Biochemist: The target is the Fido domain-containing protein from Mobiluncus, and the binder is a nanobody, numbered sequentially along the chain shown.
Target sequence: MTAILLMRALVARTDWSGLEEGDYLEVMAAVFALLNQAHPFREGNGRASKMWLDMVSEPAGYYLDYAVVSPGEWNRTSGASGPDYGEYEPHPEPLRELFSRIVREKP
Starting nanobody: QVQLVESGGGLVQAGDSLTLSCAASGRSPIVNAMGWFRQHPGKEREFVASIDWDDGSTYYADSVKGRFTISRDDVKNMVYLQMNSLKPEDTAVYYCAAINAVGLSGDPNIVFYWGQGTQVTVSS

Modelled complex:
């Protein structure tokens, strides 16, 4: 599971408290794209991933307001972030665009 | 975000040398290395070489070891691929890539940003 190893390494090496908004968005989008690739079987794949990411990213000055995204848009965007058949590369760009609309600064 | 622009491709004879350049702009927290991949007609892209952002460590595919050298210029934000002793089998589109590598040779790298590619054609 190369994707999960890369995802874990990326999370571990990220200085979450030092991130500016654009970098936060890039890291979150990449991590979610890698998680979608690695854990296709989990019930509510996004739910567990969101909870875990909120915990590890807690020192960041930002959070994502998932509640303002419809389930349909969420499912479609998460699906578009996966690789095409026969490719390894995640496509975090759709997630980054979505996240840019729901990112908030922490008080 | 990282933008990548390749240059330096062309038509050369077997045994010749050629240098590819990649101009990188922007930065990204998800990228830890730069690399070159190539795609032969009808095939999947394959890894050629990579160079680590921080310590400058280099890695090469077995098919190019001893012939190709990857390097970088941190001031100009350029990455280079020096290709010596070119063979017709090196004919491909070469892509600059911004990657996340775990640091293990032989493991797949994850590419987050691609350039548009530059054609290298080596005739006999």
Everything said here about structure and binding is computed, and nothing has been measured. The first design carries S105G, in CDR3. What does Ser105 do beforehand?

Structural biologist: Ser105 has no steady contact with the target. With glycine there, predicted binding is about level with the baseline, so the baseline stays as it was. Gly105 makes no steady contact either. Elsewhere in CDR3, the binder's Asn100 gains a hydrogen bond to the target's Arg13, and Pro108 now packs against Tyr88, but these shifts bring no clear predicted benefit.

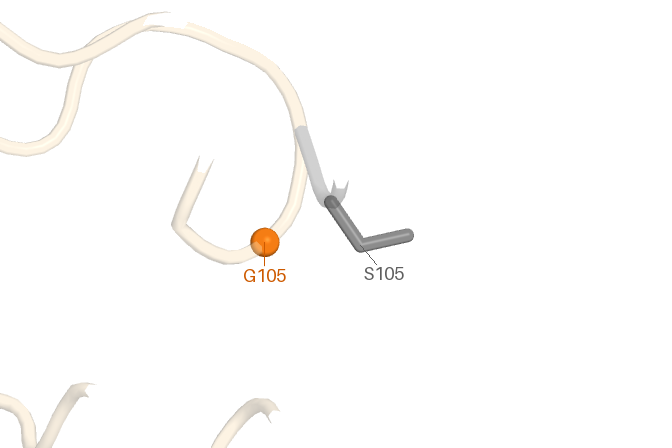
S105G, with the old side chain in gray and the new one in orange; the target's residues would be blue, but none is close enough to be drawn. Each close-up shows one of several predicted models, with close polar atoms joined by dashes; a bond that most other predictions lack is treated as absent in the text.

Biochemist: Next is P29A, in CDR1. Pro29 rests against the target's Asp23, Glu26 and Val27. What does the smaller residue do?

Structural biologist: The design scores about the same as the baseline, and the replacement is not kept. Ala29 still packs against Asp23 but no longer against Glu26 or Val27, while its backbone forms a hydrogen bond to Glu26. A plausible reading is that the new hydrogen bond makes up for the lost packing.

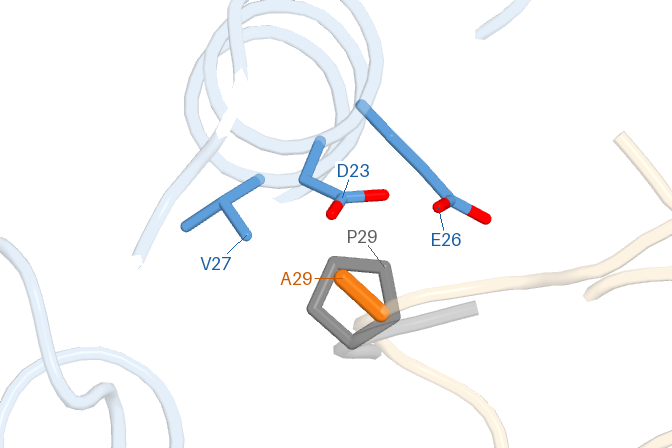
P29A, shown with the target's Asp23, Glu26 and Val27.

Biochemist: N100S moves to CDR3. Asn100 makes only slight contact with the target's Leu6, Leu10 and Arg13. Does serine change that?

Structural biologist: This design is a better predicted binder, and N100S joins the baseline. Ser100 packs against Leu6 and hydrogen-bonds to Arg13. The backbones of the binder's Ile30 and Ala101 also gain hydrogen bonds to Arg13. Serine is smaller yet still polar, which may let the loop sit well beside both a greasy leucine and a charged arginine.

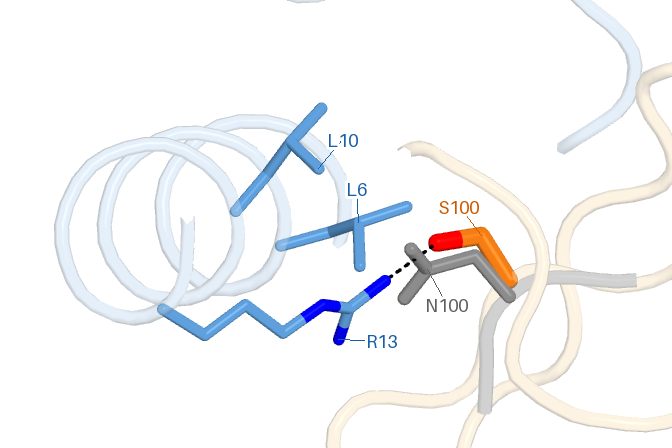
N100S, shown with the target's Leu6, Leu10 and Arg13.

Biochemist: On that baseline, take I30P in CDR1. Ile30 packs against the target's Leu10, Glu26, Val27 and Ala30, and its backbone hydrogen-bonds to Arg13.

Structural biologist: Computed binding goes down by a large margin, and isoleucine stays. The model gives no reliable placement for the proline design, so its new contacts can't be read. Proline's rigid ring probably cannot replace isoleucine's flexible, branched side chain among these mostly greasy neighbors.

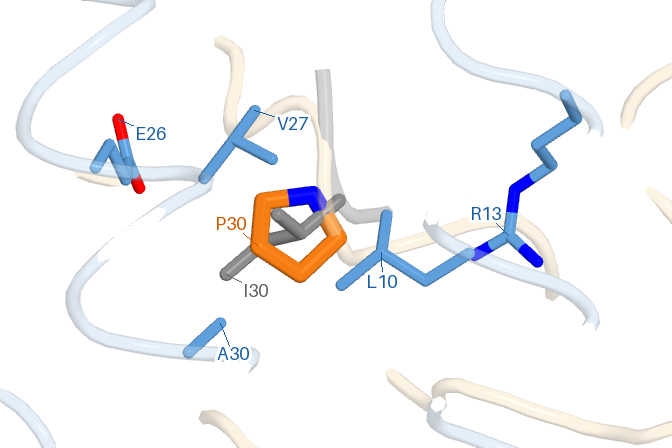
I30P, shown with the target's Leu10, Arg13, Glu26, Val27 and Ala30.

Biochemist: What about I30F at the same spot? Phenylalanine is greasy too, but larger and aromatic.

Structural biologist: Again there is a large predicted loss against the baseline, which is unchanged. The binding position is too uncertain to list contacts for Phe30. Being greasy is evidently not enough in the predictions; the bulk of the aromatic ring is the likely problem.

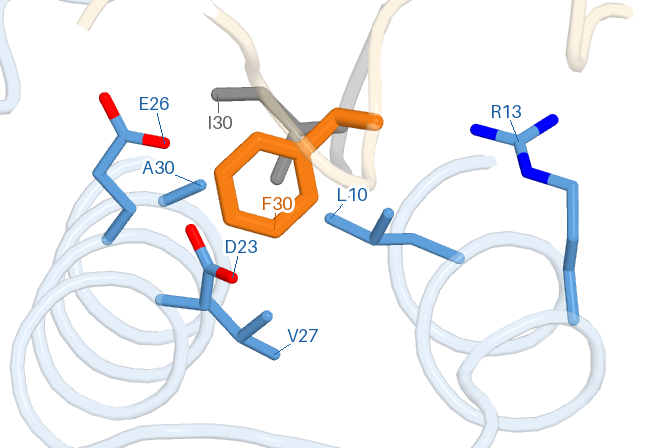
I30F, shown with the target's Leu10, Arg13, Asp23, Glu26, Val27 and Ala30.

Biochemist: The next design has two replacements in CDR3, V111R + Y113R. Val111 lies lightly against the target's Tyr88, Glu89 and Pro90, and Tyr113 hydrogen-bonds to Glu26. Could arginines pair with those acids?

Structural biologist: The design ranks far worse than the baseline, so neither arginine is kept. No trustworthy pose comes out, and no new salt bridge can be claimed. Two long, charged side chains may be hard to fit here, but the pair doesn't show which one does the harm.

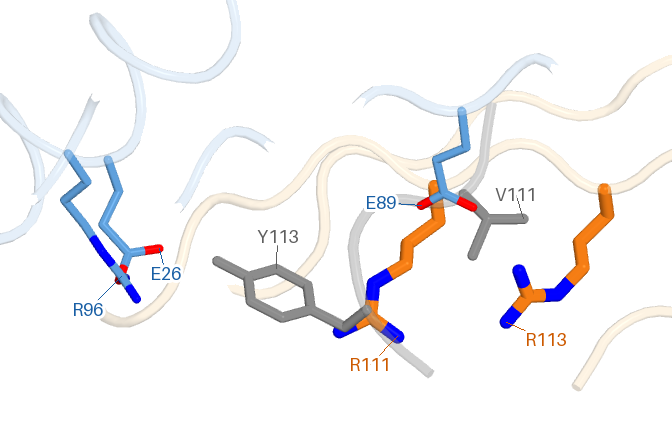
V111R + Y113R, shown with the target's Glu26, Glu89 and Arg96.

Biochemist: Another pair: W53L in CDR2 and I110V in CDR3. Trp53 has no steady target contact, while Ile110 packs against the target's Leu6, Leu34, Tyr88 and Pro90.

Structural biologist: There is a predicted gain, and both replacements enter the baseline. Leu53 still makes no steady contact, and the slightly smaller Val110 keeps Leu6 and Pro90 but gives up Leu34 and Tyr88. Fewer contacts don't explain a gain, and the two changes can't be credited separately.

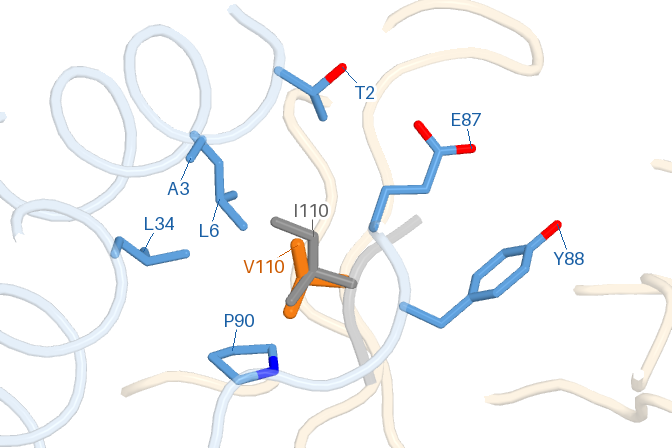
I110V, shown with the target's Thr2, Ala3, Leu6, Leu34, Glu87, Tyr88 and Pro90.

Biochemist: Now V111K alone, on the baseline with N100S, W53L and I110V. Val111 shares a backbone-to-backbone hydrogen bond with the target's Tyr88.

Structural biologist: The lysine design scores far below the baseline, and valine stays. Its pose is not dependable, so the fate of that hydrogen bond is unknown. A long, charged side chain probably suits this spot poorly, even with the target's Glu89 nearby.

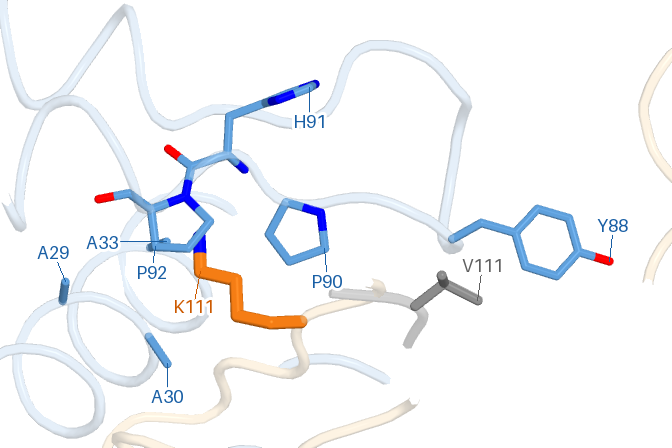
V111K, laid onto the earlier design's pose, with the target's Ala29, Ala30, Ala33, Tyr88, Pro90, His91 and Pro92.

Biochemist: R27V + S28R shifts the positive charge one place along CDR1. Arg27 has a salt bridge with the target's Asp23, and Ser28 hydrogen-bonds to Glu26.

Structural biologist: As a predicted binder it is much poorer, and the baseline keeps Arg27 and Ser28. Where the altered loop would sit is unclear. Valine cannot form the salt bridge with Asp23, which is one likely cost, though the large Arg28 may add its own.

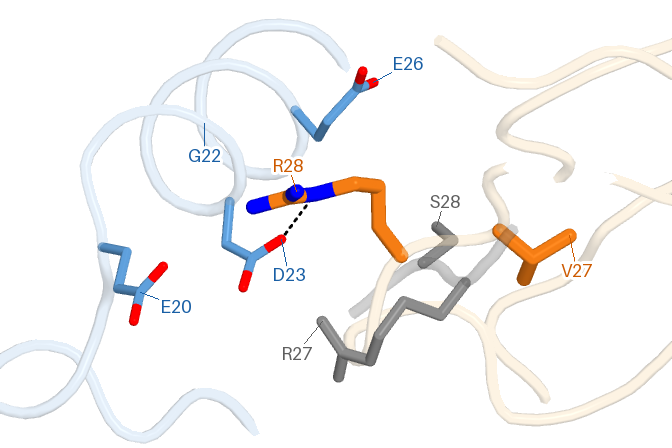
R27V + S28R, shown with the target's Glu20, Gly22, Asp23 and Glu26.

Biochemist: S28N tests Ser28 by itself. Asparagine is also polar, so could it stand in for serine's hydrogen bond to Glu26?

Structural biologist: Computed binding falls a long way, and serine remains. The model is not confident about how this design docks, so whether Asn28 reaches Glu26 is unknown. Since polarity is retained, the extra size is the likelier trouble.

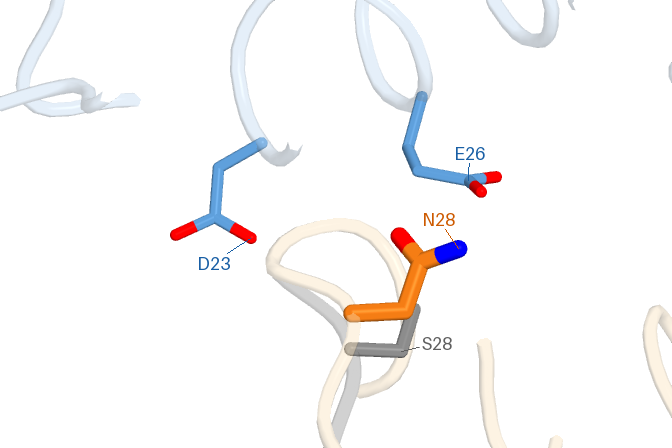
S28N, shown with the target's Asp23 and Glu26.

Biochemist: V110A + V111Y changes two neighbors in CDR3. Val110 packs against the target's Leu6 and Pro90, and Val111 has the backbone pairing with Tyr88.

Structural biologist: A large predicted loss, with both valines retained. This time the contacts can be read: Ala110 only grazes Leu6, and Tyr111 lies loosely by Glu89 and Pro90 without the backbone pairing. The binder's Arg45 and Pro108 pick up Tyr88, but Ile30 loses its hydrogen bond to Arg13 and Ser100 its packing on Leu6. Alanine's small size probably weakens the greasy contact, though the tyrosine's share can't be separated.

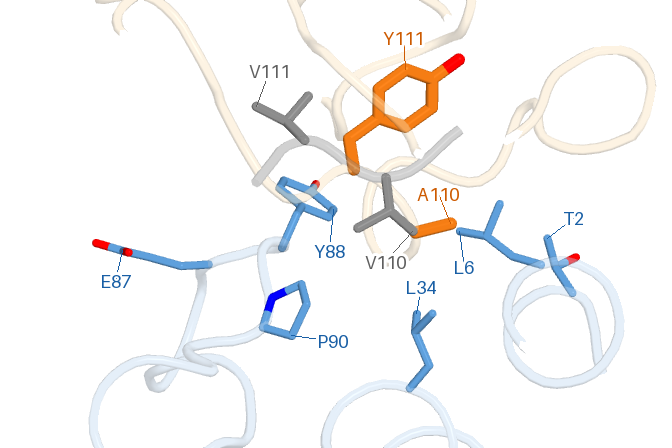
V110A + V111Y, shown with the target's Thr2, Leu6, Leu34, Glu87, Tyr88 and Pro90.

Biochemist: I30P + V111I pairs a CDR1 change with a CDR3 change. Ile30 still packs against Leu10, Glu26, Val27 and Ala30 and bonds to Arg13 through its backbone; Val111 still pairs with Tyr88.

Structural biologist: This one ranks far below the baseline, which doesn't change. No contacts can be assigned with confidence. I30P alone already carries a large predicted loss on an earlier baseline, so proline may account for much of this, and V111I can't be judged.

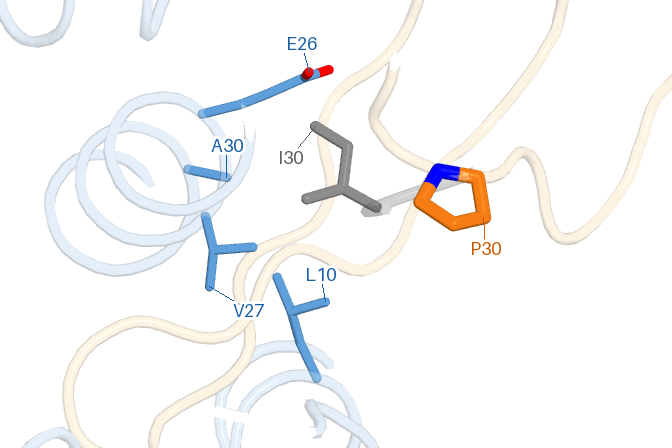
I30P, laid onto the earlier design's pose, with the target's Leu10, Glu26, Val27 and Ala30.

Biochemist: S28Y + I30R puts two bigger side chains into CDR1, in place of the serine that bonds to Glu26 and the isoleucine seated among Leu10, Glu26, Val27 and Ala30.

Structural biologist: Predicted binding drops sharply, and neither replacement is adopted. The model can't place the design firmly. Arginine's charge is a poor match for the greasy surroundings of position 30, and tyrosine is far bulkier than serine; either could contribute.

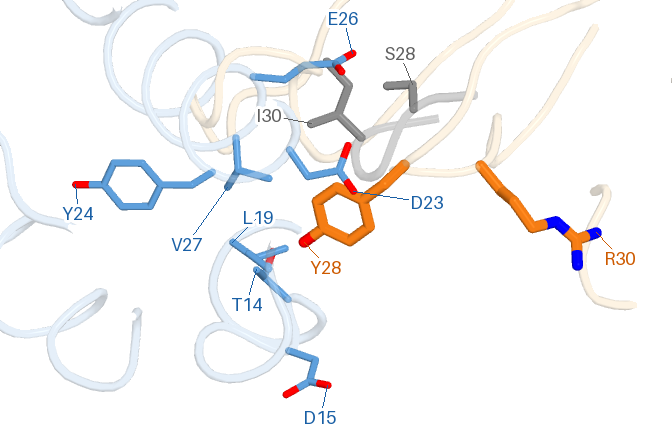
S28Y + I30R, laid onto the earlier design's pose, with the target's Thr14, Asp15, Leu19, Asp23, Tyr24, Glu26 and Val27.

Biochemist: Y113L changes only Tyr113 in CDR3, the residue that hydrogen-bonds to the target's Glu26.

Structural biologist: The leucine design is a far poorer predicted binder, so tyrosine stays. Its pose is unreliable, but leucine has no polar group in its side chain and cannot replace the hydrogen bond to Glu26. That is the probable cost.

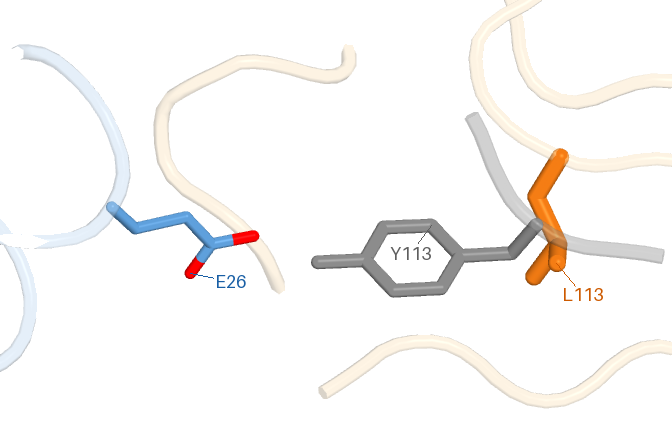
Y113L, shown with the target's Glu26.

Biochemist: S28Y + Y113F touches both residues that hydrogen-bond to Glu26. Phenylalanine keeps tyrosine's ring but drops its hydroxyl.

Structural biologist: Against the baseline, the predicted loss is large, and both original residues are kept. No confident contacts are available. Losing the hydroxyl at 113 and adding bulk at 28 are both plausible causes, and this design can't tell them apart.

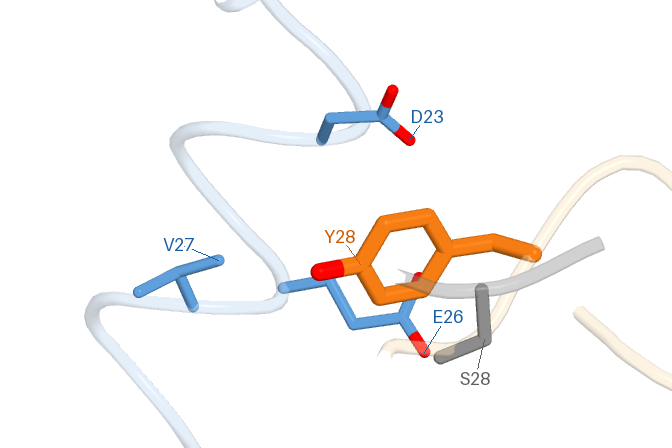
S28Y, laid onto the earlier design's pose, with the target's Asp23, Glu26 and Val27.

Biochemist: Y113W swaps Tyr113, with its hydrogen bond to Glu26, for a larger aromatic residue that still has one polar group.

Structural biologist: The design scores below the baseline, a plain loss rather than a large one, and tyrosine stays. Trp113 only skims Glu26, without the hydrogen bond. The binder's Ser100 also loses its contacts with Leu6 and Arg13, and Phe37 its packing on Tyr88. The weakened link to Glu26 is the likely reason.

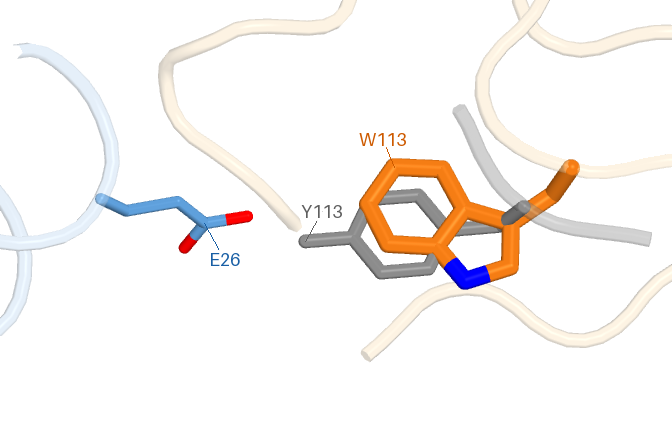
Y113W, shown with the target's Glu26.

Biochemist: F112M + Y113W adds a change next door. Phe112 packs against the target's Ala30, Leu34, Pro90 and Pro92, and Tyr113 bonds to Glu26.

Structural biologist: It too ranks worse than the baseline, and neither replacement is carried forward. Met112 has no steady contact, and Trp113 again makes only slight contact with Glu26. The binder's Val111 loses its pairing with Tyr88, and Trp114 its packing on Glu89. Y113W alone already brings a predicted loss, so methionine's own effect stays open, though the lost greasy packing is unlikely to help.

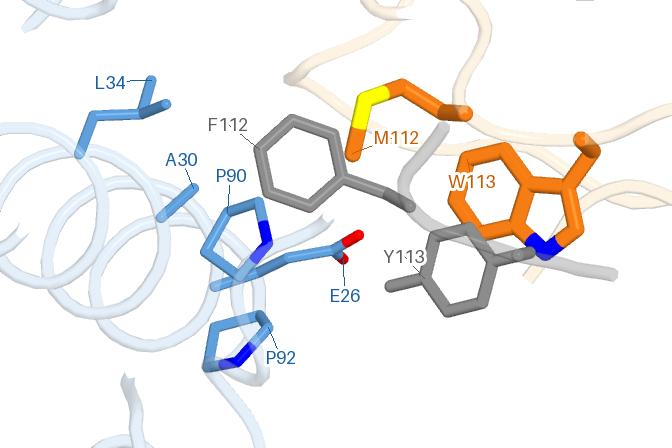
F112M + Y113W, shown with the target's Glu26, Ala30, Leu34, Pro90 and Pro92.

Biochemist: S105G now goes onto the baseline carrying N100S, W53L and I110V. Ser105 still has no steady target contact.

Structural biologist: Here glycine gives a predicted gain, and S105G joins the baseline. Gly105 touches nothing steadily, and the binder's Phe37 and Val111 even lose their contacts with Tyr88. The contacts don't explain the gain. On the starting sequence the same replacement made no clear difference, so its effect may depend on the other changes.

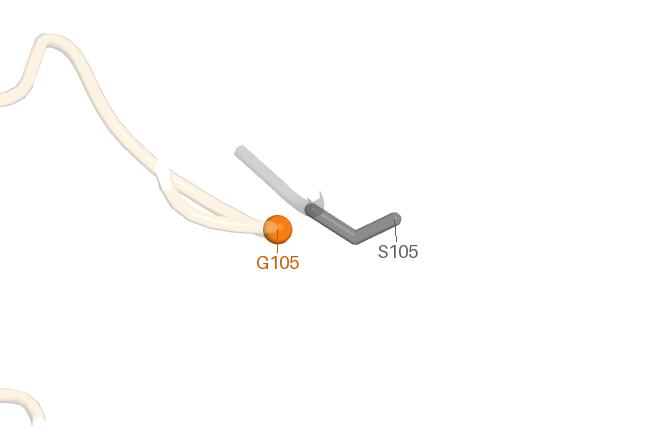
S105G on the later baseline; no target residue is close enough to be drawn.

Biochemist: So which design is the overall best?

Structural biologist: The last one, with N100S, W53L, I110V and S105G together. It is predicted to bind far better than the starting nanobody, and its modelled interface is moderately confident.
Best design: QVQLVESGGGLVQAGDSLTLSCAASGRSPIVNAMGWFRQHPGKEREFVASIDLDDGSTYYADSVKGRFTISRDDVKNMVYLQMNSLKPEDTAVYYCAAISAVGLGGDPNVVFYWGQGTQVTVSS

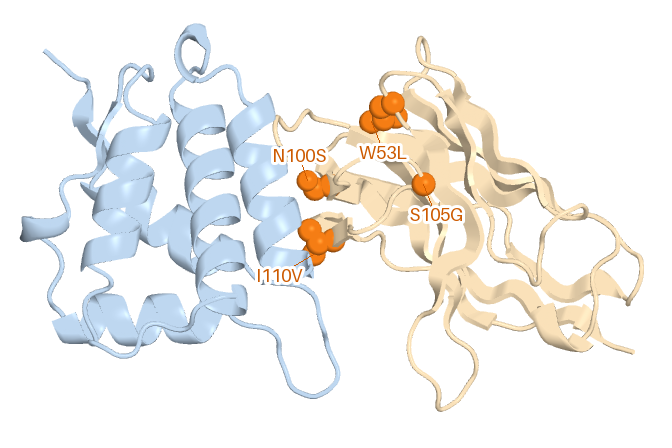
The whole final complex, with the target in pale blue, the binder in pale orange, and the side chains that differ from the start as orange spheres.

Biochemist: What, then, does this target want from a binder?

Structural biologist: The predictions favor a CDR1 that fits closely around the target's Glu26. Position 28 wants a small polar serine: asparagine alone is costly, and the designs with arginine or tyrosine there also do badly, though alongside other changes. Position 30 wants isoleucine, set against Leu10, Val27 and Ala30. Proline and phenylalanine each fail there in the predictions, and arginine fares no better in a pair. Arg27 is worth keeping for its salt bridge with Asp23, although it was only replaced together with Ser28. Position 29 is more forgiving, since alanine about matches proline.

Biochemist: And CDR3?

Structural biologist: Tyr113 should stay, because leucine and tryptophan each lower predicted binding and both lack tyrosine's hydroxyl. Serine at 100 is favored, beside Leu6 and Arg13. Position 110 appears to suit a mid-sized greasy residue such as valine, and Phe112 packs well on Ala30, Leu34 and the two prolines, but neither position was tested alone. At 111, keep valine and avoid lysine; the other replacements there came in pairs. Finally, residues without target contact, such as 105, can still matter in the predictions, so they deserve testing again as the background changes.